# Designing a Minibinder for a Glyoxalase-Family Protein

The target is a glyoxalase/fosfomycin resistance/dioxygenase domain-containing protein from Eubacteriales.

Target sequence: MEMKLTYIAIHTAKPERMKDFYVKYLGAVVDEPRPVGKEGPEADTGLADRASCRTVYNLSFEGGVKIRLVPERPVIGDTSSAVSPAMQARPSYSVCLTFTVGSRKRVNELTGRLITEGYDVIYEPGFYGMEHYSSSVFDPEGNVIELVA

Starting binder sequence: PPLSLEEQIEKLEPMLKEAYEKNPEAFAEVAAGDEEDVAGLSPADKVVDFYATSPIMIRKGIELYEKVMAAQ

Backbone model:
Amino acid sequence: MEMKLTYIAIHTAKPERMKDFYVKYLGAVVDEPRPVGKEGPEADTGLADRASCRTVYNLSFEGGVKIRLVPERPVIGDTSSAVSPAMQARPSYSVCLTFTVGSRKRVNELTGRLITEGYDVIYEPGFYGMEHYSSSVFDPEGNVIELVA
Amino acid sequence: PPLSLEEQIEKLEPMLKEAYEKNPEAFAEVAAGDEEDVAGLSPADKVVDFYATSPIMIRKGIELYEKVMAAQ
Repeated sequence: MEMKLTYIAIHTAKPERMKDFYVKYLGAVVDEPRPVGKEGPEADTGLADRASCRTVYNLSFEGGVKIRLVPERPVIGDTSSAVSPAMQARPSYSVCLTFTVGSRKRVNELTGRLITEGYDVIYEPGFYGMEHYSSSVFDPEGNVIELVA
Repeated sequence: PPLSLEEQIEKLEPMLKEAYEKNPEAFAEVAAGDEEDVAGLSPADKVVDFYATSPIMIRKGIELYEKVMAAQ
């Protein structure tokens, strides 16, 4: 049996907005949702407890790739930073999610739609280096998305 | 009132066809097309179809037209 990448987990304070983005623009299909908070080791992976359980979204894409959207816990009571200096120093763009969208025309059309709907473009559609034709945008969490023909 | 996307495309089409006739090599990758292009389109029509996909691409098409027309 070969090793497999099972899913990429994205922790987000905006799980509904993130799910809607990936479904609406990037071809995600939401697997049957399950509430977070079941007993066991997975319940302890930074997810909310049972009483304040939030929905974890499992997104499937053509080709078998999966993204799991994991709700972050709310910040409670204290205005001082709880984030370690190492986490504060790491930009979110150290990972890029690249989606093959099927054609140069589709890259143009999807990028144009995203701009019209208020999303930030990192770079406009064009012919770039090792990639033939692509653009790049931010998702609602600020993760780098690349759209390739 | 501002031009609709359709009106912008109608203005762009003759500009790109003129630029293509003047310098086809400036459009070579686009004019070759890809798998999603409509069957039977001429290379010039493929160029128009490529740029007529969004306001950003219309602007890029106009910029390329201007670059081609400025060349001696």

Every structure and outcome here is a computed prediction, and none has been measured.

## Glu35→Asp

The binder's loop residue Glu35 has no lasting contact with the target. With Glu35→Asp, is binding tighter, looser or the same?

Prediction: Tighter. Asp35 rests against the target's Ser103 and hydrogen-bonds to the Arg104 backbone, while the binder's Asp37 engages Ser103 and Lys105. Binder residues Gly33 and Asp34 lose interactions with Arg104. The shorter side chain may let the loop settle better against the start of the target's helix. This candidate becomes the baseline, the design that later substitutions build on.

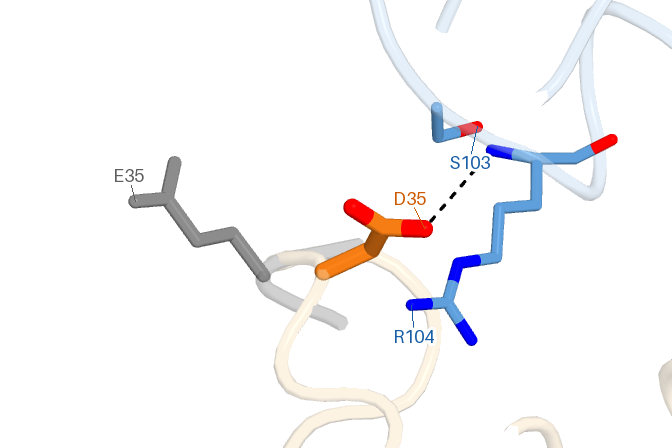
Glu35→Asp beside Ser103 and Arg104, with the old side chain gray, the new one orange and target residues blue. Here and below, any dashes link polar atoms that lie close in one sampled model; the text counts only contacts that most of the models share.

## Glu29→Trp, Val30→Trp and Asp35→Glu

In the binder's second helix, Glu29 and Val30 touch the target's Phe127, and Glu29 makes a backbone hydrogen bond to Arg104. Asp35 meets Ser103 and Arg104. What do two tryptophans and a restored Glu35 do to binding?

Prediction: They impair it. The old contacts persist, Trp30 reaches the target's Tyr133, and Glu35 adds a salt bridge to Arg104. These gains do not explain the decline, and no single substitution can be blamed. The baseline stays.

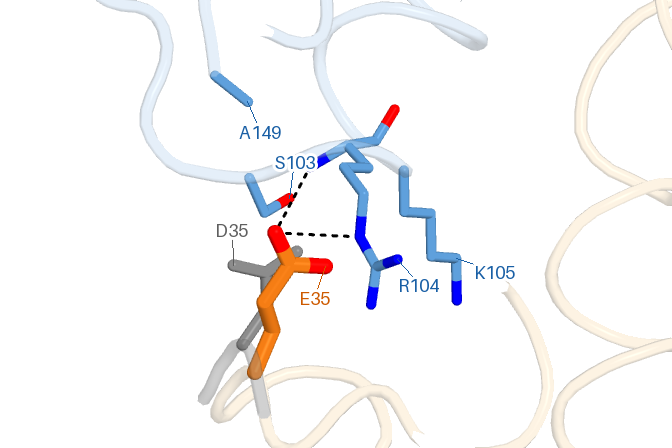
Asp35→Glu with target residues Ser103, Arg104, Lys105 and Ala149.

## Gly33→Asp

The binder's loop residue Gly33 only grazes the target's Arg104. True or false: would Gly33→Asp cost some binding?

Prediction: False; binding is retained. Asp33 lies against Arg104, while the binder's Thr53 loses touch with Lys105, so the changes may offset each other. The substitution is set aside.

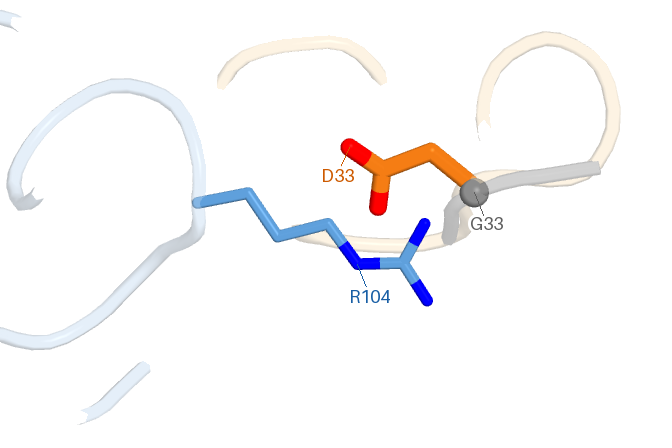
Gly33→Asp beside the target's Arg104.

## Ile56→Val

Ile56, in the binder's fourth helix, sits against the target's Ile115 and Glu124. Is the Ile56→Val variant a weaker or stronger partner?

Prediction: Apparently neither. Valine keeps both contacts, although the binder's Thr53 loses its hydrogen bond to Asn108. A smaller branched, nonpolar side chain seems sufficient. The baseline is unchanged.

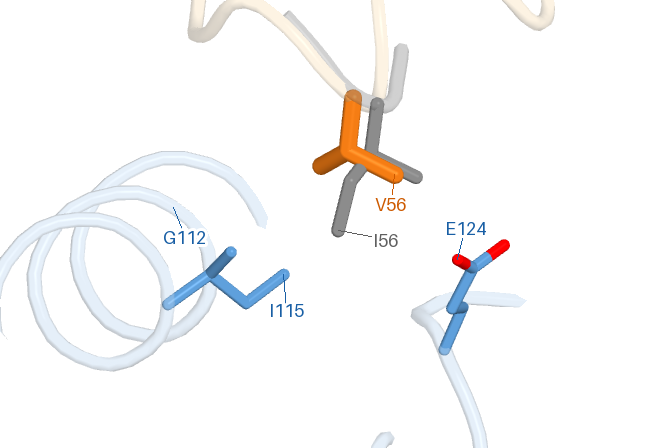
Ile56→Val with target residues Gly112, Ile115 and Glu124.

## Glu29→Arg

The binder's Glu29 touches Phe127 and bonds through its backbone to Arg104. What happens to binding when Glu29→Arg reverses its charge?

Prediction: Binding probably deteriorates. Arg29 keeps both interactions, while the binder's Asp37 slips off Lys105. The contacts offer no clear cause, and the baseline keeps Glu29.

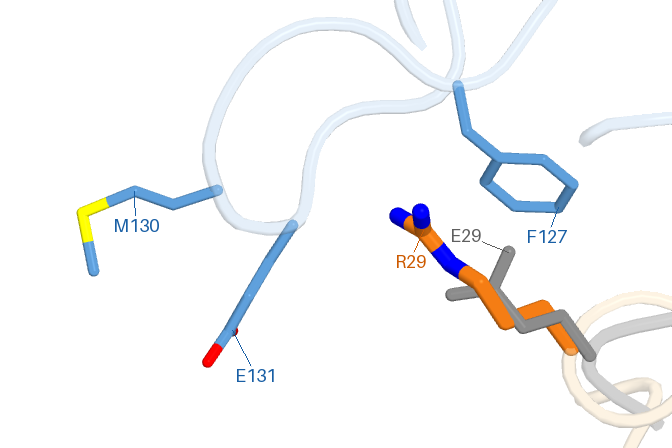
Glu29→Arg near target residues Phe127, Met130 and Glu131.

## Asp37→Gln, Asp49→Ile and Ile56→Asn

The binder's Asp37 hydrogen-bonds to Ser103 and touches Lys105. Asp49, in its third helix, forms a salt bridge with that lysine, and Ile56 meets Ile115 and Glu124. Does replacing them with glutamine, isoleucine and asparagine weaken binding?

Prediction: Yes, severely. The binder can no longer be placed reliably. Removing the negative charges around Lys105 could hurt, as could a polar group beside Ile115, but their effects cannot be separated. The candidate is dropped.

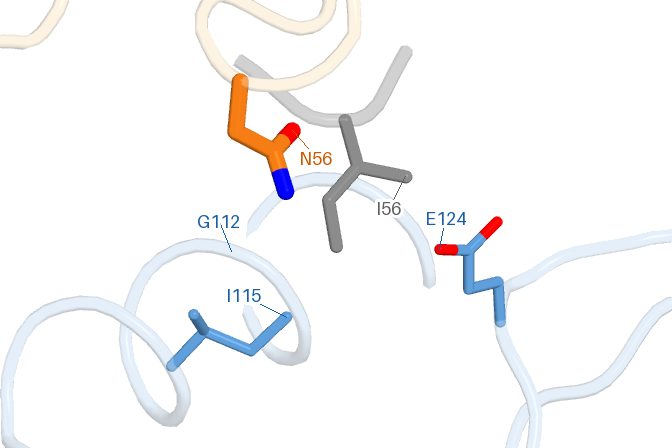
Ile56→Asn, overlaid on the baseline's pose, with target residues Gly112, Ile115 and Glu124.

## Lys60→His

Lys60, in the binder's fourth helix, lies against the target's Glu124 and forms a salt bridge with it. Does Lys60→His make binding tighter, looser or the same?

Prediction: The same. His60 hydrogen-bonds to Glu124, which suggests that a suitable donor can stand in for the positive charge. The baseline stands.

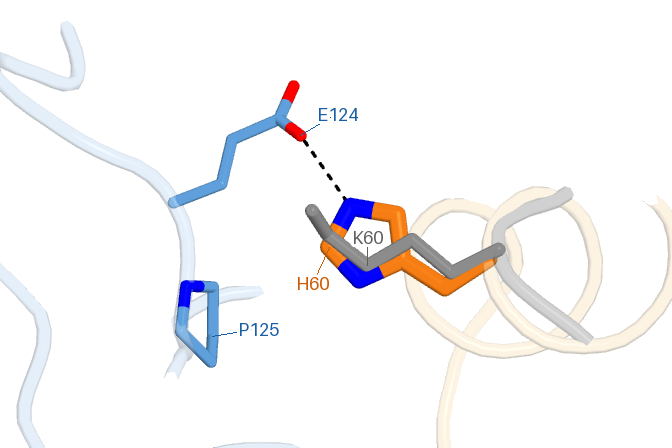
Lys60→His with the target's Glu124 and Pro125.

## Glu29→Ala

The binder's Glu29 has its Phe127 contact and its backbone bond to Arg104. What does trimming it to alanine do to binding?

Prediction: It leaves binding unchanged. Ala29 preserves both interactions, so neither appears to need a long side chain. Alanine is not adopted.

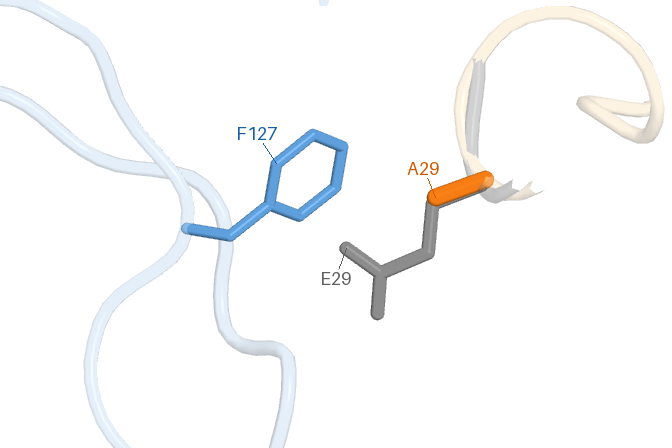
Glu29→Ala beside the target's Phe127.

## Gly33→Asp, Ile56→Val and Lys60→His

In the binder, Gly33 skims Arg104, Ile56 meets Ile115 and Glu124, and Lys60 pairs with Glu124. True or false: would making these three substitutions together cost some binding?

Prediction: False; the binder gains binding. Asp33 leans on Arg104, Val56 keeps its partners and His60 hydrogen-bonds to Glu124, while the binder's Thr53 loses its bond to Asn108. Each substitution was neutral alone, so small benefits may be adding up, though the contacts do not show how. All three enter the baseline.

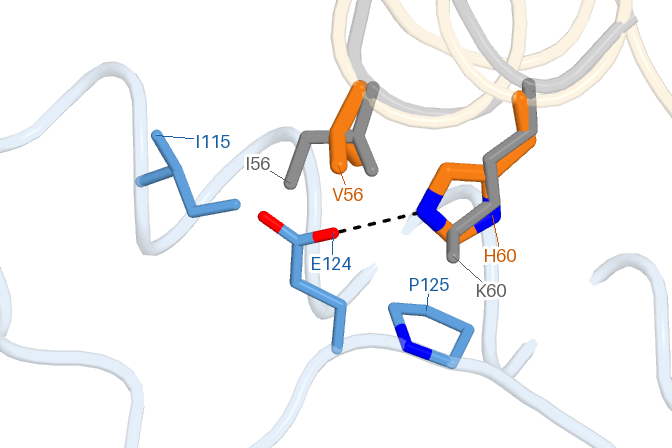
Ile56→Val and Lys60→His with target residues Ile115, Glu124 and Pro125.

## Asp35→Arg and Phe50→Gln

The binder's Asp35 holds Ser103 and the Arg104 backbone. Phe50, in its third helix, rests against Arg104 and Tyr133 and makes a backbone hydrogen bond to Asn108. Is a variant with Arg35 and Gln50 a weaker or stronger partner?

Prediction: Much weaker, it appears, and no dependable binding arrangement emerges. Arginine brings positive charge toward a positive patch, and glutamine gives up a broad nonpolar face. Either could be responsible, and neither is kept.

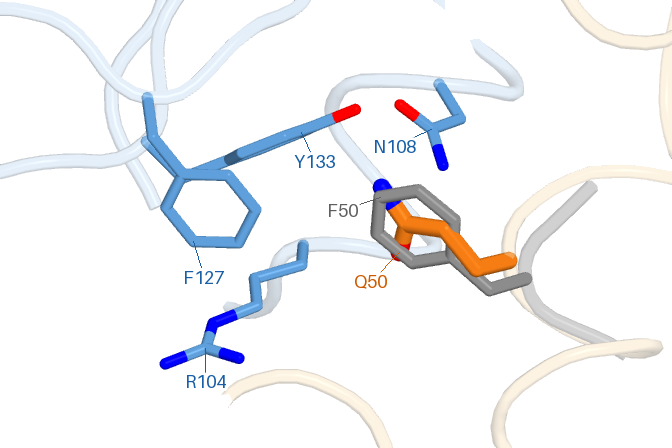
Phe50→Gln, overlaid on the baseline's pose, with target residues Arg104, Asn108, Phe127 and Tyr133.

## Asp33→Tyr and Val56→Ala

The binder's Asp33 lies against Arg104, and Val56 against Ile115 and Glu124. What happens to binding with Asp33→Tyr and Val56→Ala?

Prediction: Binding probably deteriorates sharply, and the binder's position becomes uncertain. Tyrosine may crowd the loop, or alanine may be too short to cover Ile115. The baseline remains.

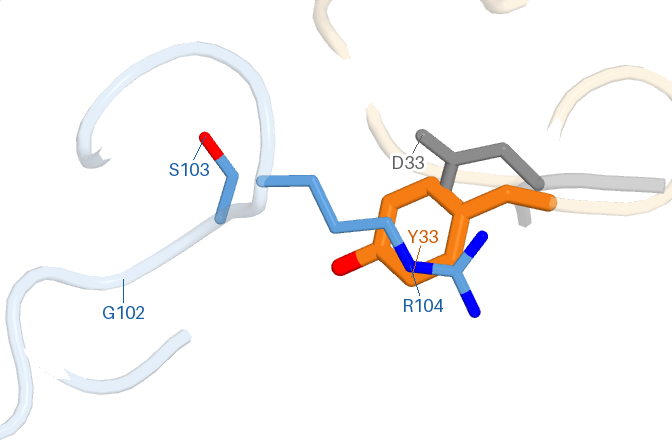
Asp33→Tyr, overlaid on the baseline's pose, with target residues Gly102, Ser103 and Arg104.

## Asp35→Glu, Phe50→Tyr and Thr53→Ile

The binder's Asp35 meets Ser103 and Arg104, and Phe50 meets Arg104, Asn108 and Tyr133. Thr53, a helical turn further on, touches Asn108 and Glu109. Does switching to Glu35, Tyr50 and Ile53 weaken binding?

Prediction: Yes, greatly. No trustworthy complex results. Each substitution adds bulk, which a close-fitting surface may not accommodate, but the culprit is unknown. All are discarded.

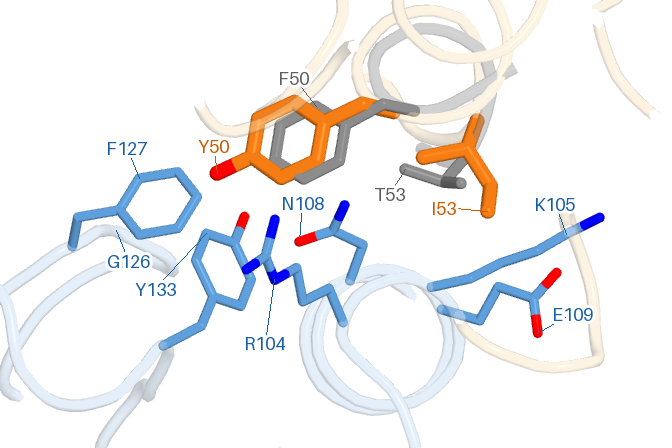
Phe50→Tyr and Thr53→Ile, overlaid on the baseline's pose, amid target residues including Arg104, Asn108, Glu109 and Tyr133.

## Glu29→Leu, Val38→Ala and His60→Asn

The binder's Glu29 contacts Phe127 and Arg104, its loop residue Val38 brushes Lys105, and His60 hydrogen-bonds to Glu124. With Leu29, Ala38 and Asn60, is binding tighter, looser or the same?

Prediction: Far looser. Leu29 keeps the old interactions, and the binder's Thr53 regains its bond to Asn108. However, Ala38 falls out of contact and Asn60 only skims Glu124 and Pro125. Losing the Glu124 hydrogen bond is a plausible contributor, though it is not tested alone. The baseline holds.

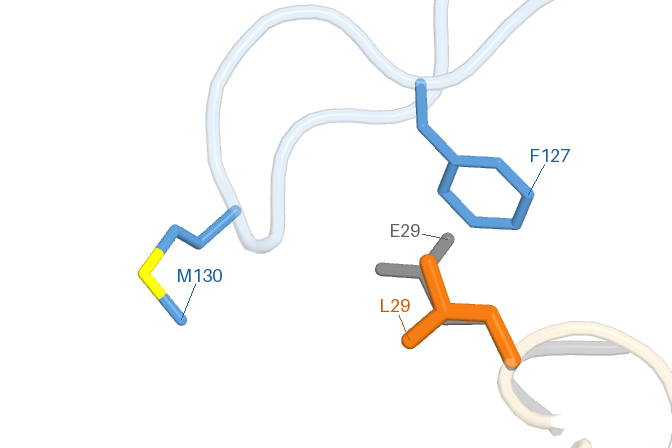
Glu29→Leu near the target's Phe127 and Met130.

## Val56→Gly

The binder's Val56 nestles against Ile115 and Glu124. What does removing its side chain with Val56→Gly do to binding?

Prediction: It impairs binding heavily. Gly56 holds neither partner, and the return of the bond from the binder's Thr53 to Asn108 does not compensate. Glycine probably leaves a gap beside Ile115 and may also loosen the helix. Valine stays.

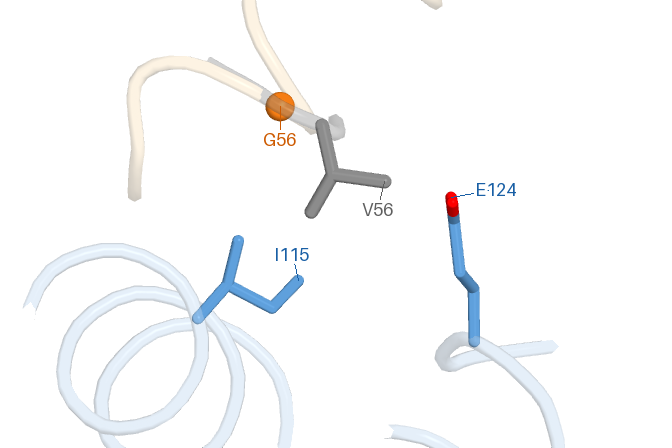
Val56→Gly with the target's Ile115 and Glu124.

## Asp35→Glu, Asp37→Glu and Phe50→Leu

The binder's Asp35 and Asp37 grip the stretch from Ser103 to Lys105, while Phe50 contacts Arg104, Asn108 and Tyr133. True or false: would two glutamates and a leucine here cost some binding?

Prediction: True, some binding is lost. Leu50 keeps the same partners, but Glu35 loses the bond to the Arg104 backbone, and Glu37 keeps only Ser103. Shifts elsewhere include a new salt bridge from the binder's Asp33 to Arg104. The longer acids may fit the loop poorly, although leucine could share the blame. The baseline is retained.

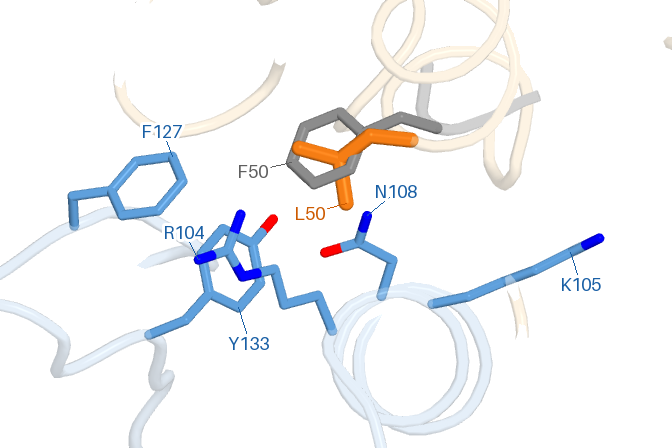
Phe50→Leu with target residues Arg104, Lys105, Asn108, Phe127 and Tyr133.

## Glu29→Arg and Ala52→Ser

The binder's Glu29 contacts Phe127 and Arg104, while Ala52, in its third helix, has no consistent target partner. Is a variant with Arg29 and Ser52 a weaker or stronger partner?

Prediction: Stronger, it appears. Arg29 keeps the same interactions, Ser52 stays out of contact, and the binder's Asp49 stops lying against Lys105 but retains their salt bridge. The contacts do not explain the gain. Arg29 alone was unfavorable earlier, so Ser52 or the intervening substitutions may matter. The pair joins the baseline.

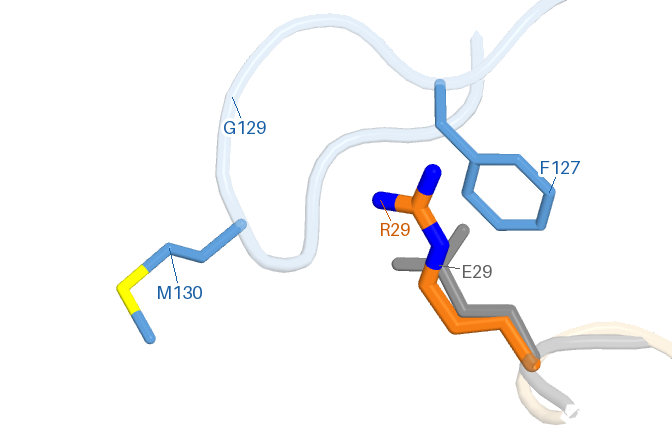
Glu29→Arg near target residues Phe127, Gly129 and Met130.

## Val30→Ile

The binder's Val30 touches the target's Phe127. What happens to binding with Val30→Ile?

Prediction: Binding probably stays level. Ile30 touches the same ring, and the binder's Asp49 settles back against Lys105. The extra carbon seems to add little, so valine remains.

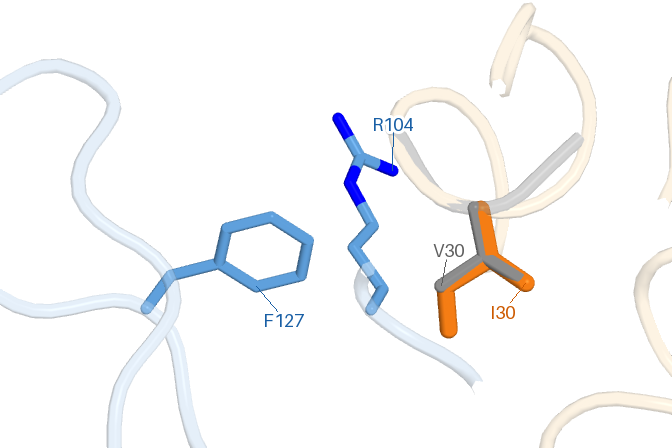
Val30→Ile with the target's Arg104 and Phe127.

## What the target wants from a binder

The best design carries Glu29→Arg, Gly33→Asp, Glu35→Asp, Ala52→Ser, Ile56→Val and Lys60→His. Its interface is modelled with confidence, and it is predicted to bind far better than the starting design.

Final binder sequence: PPLSLEEQIEKLEPMLKEAYEKNPEAFARVAADDDEDVAGLSPADKVVDFYSTSPVMIRHGIELYEKVMAAQ

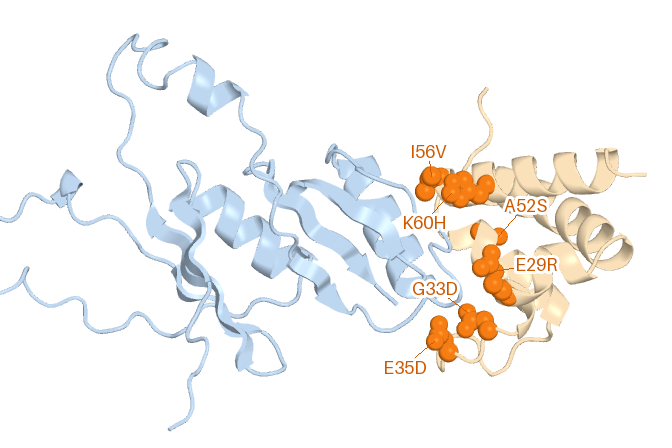
The final complex, with the target pale blue, the binder pale orange and side chains that differ from the start as orange spheres.

The predictions favor short acidic side chains facing the target's Ser103, Arg104 and Lys105. The binder's Asp33, Asp35 and Asp37 supply these from the loop, and Asp49 pairs with Lys105. Asp35 is the best-supported choice, since it helps on its own.

They also favor nonpolar contact, with the binder's Val30 or Ile30 against Phe127, Phe50 against Arg104 and Tyr133, and Val56 or Ile56 against Ile115. Thr53 and Met57 cover the target's Asn108, although Met57 is never varied. The target's Glu124 takes a salt bridge from the binder's Arg59 and suits a lysine or histidine at binder position 60. Position 29 keeps its contacts with every side chain tried, and the value of arginine there seems to depend on context.

The clearest thing to avoid is stripping the side chain from binder position 56. With less certainty, because these substitutions come in groups, the predictions also discourage lengthening the loop's acids or removing their charge, replacing Phe50, shortening residue 60 to asparagine, and adding bulk merely to gain contacts.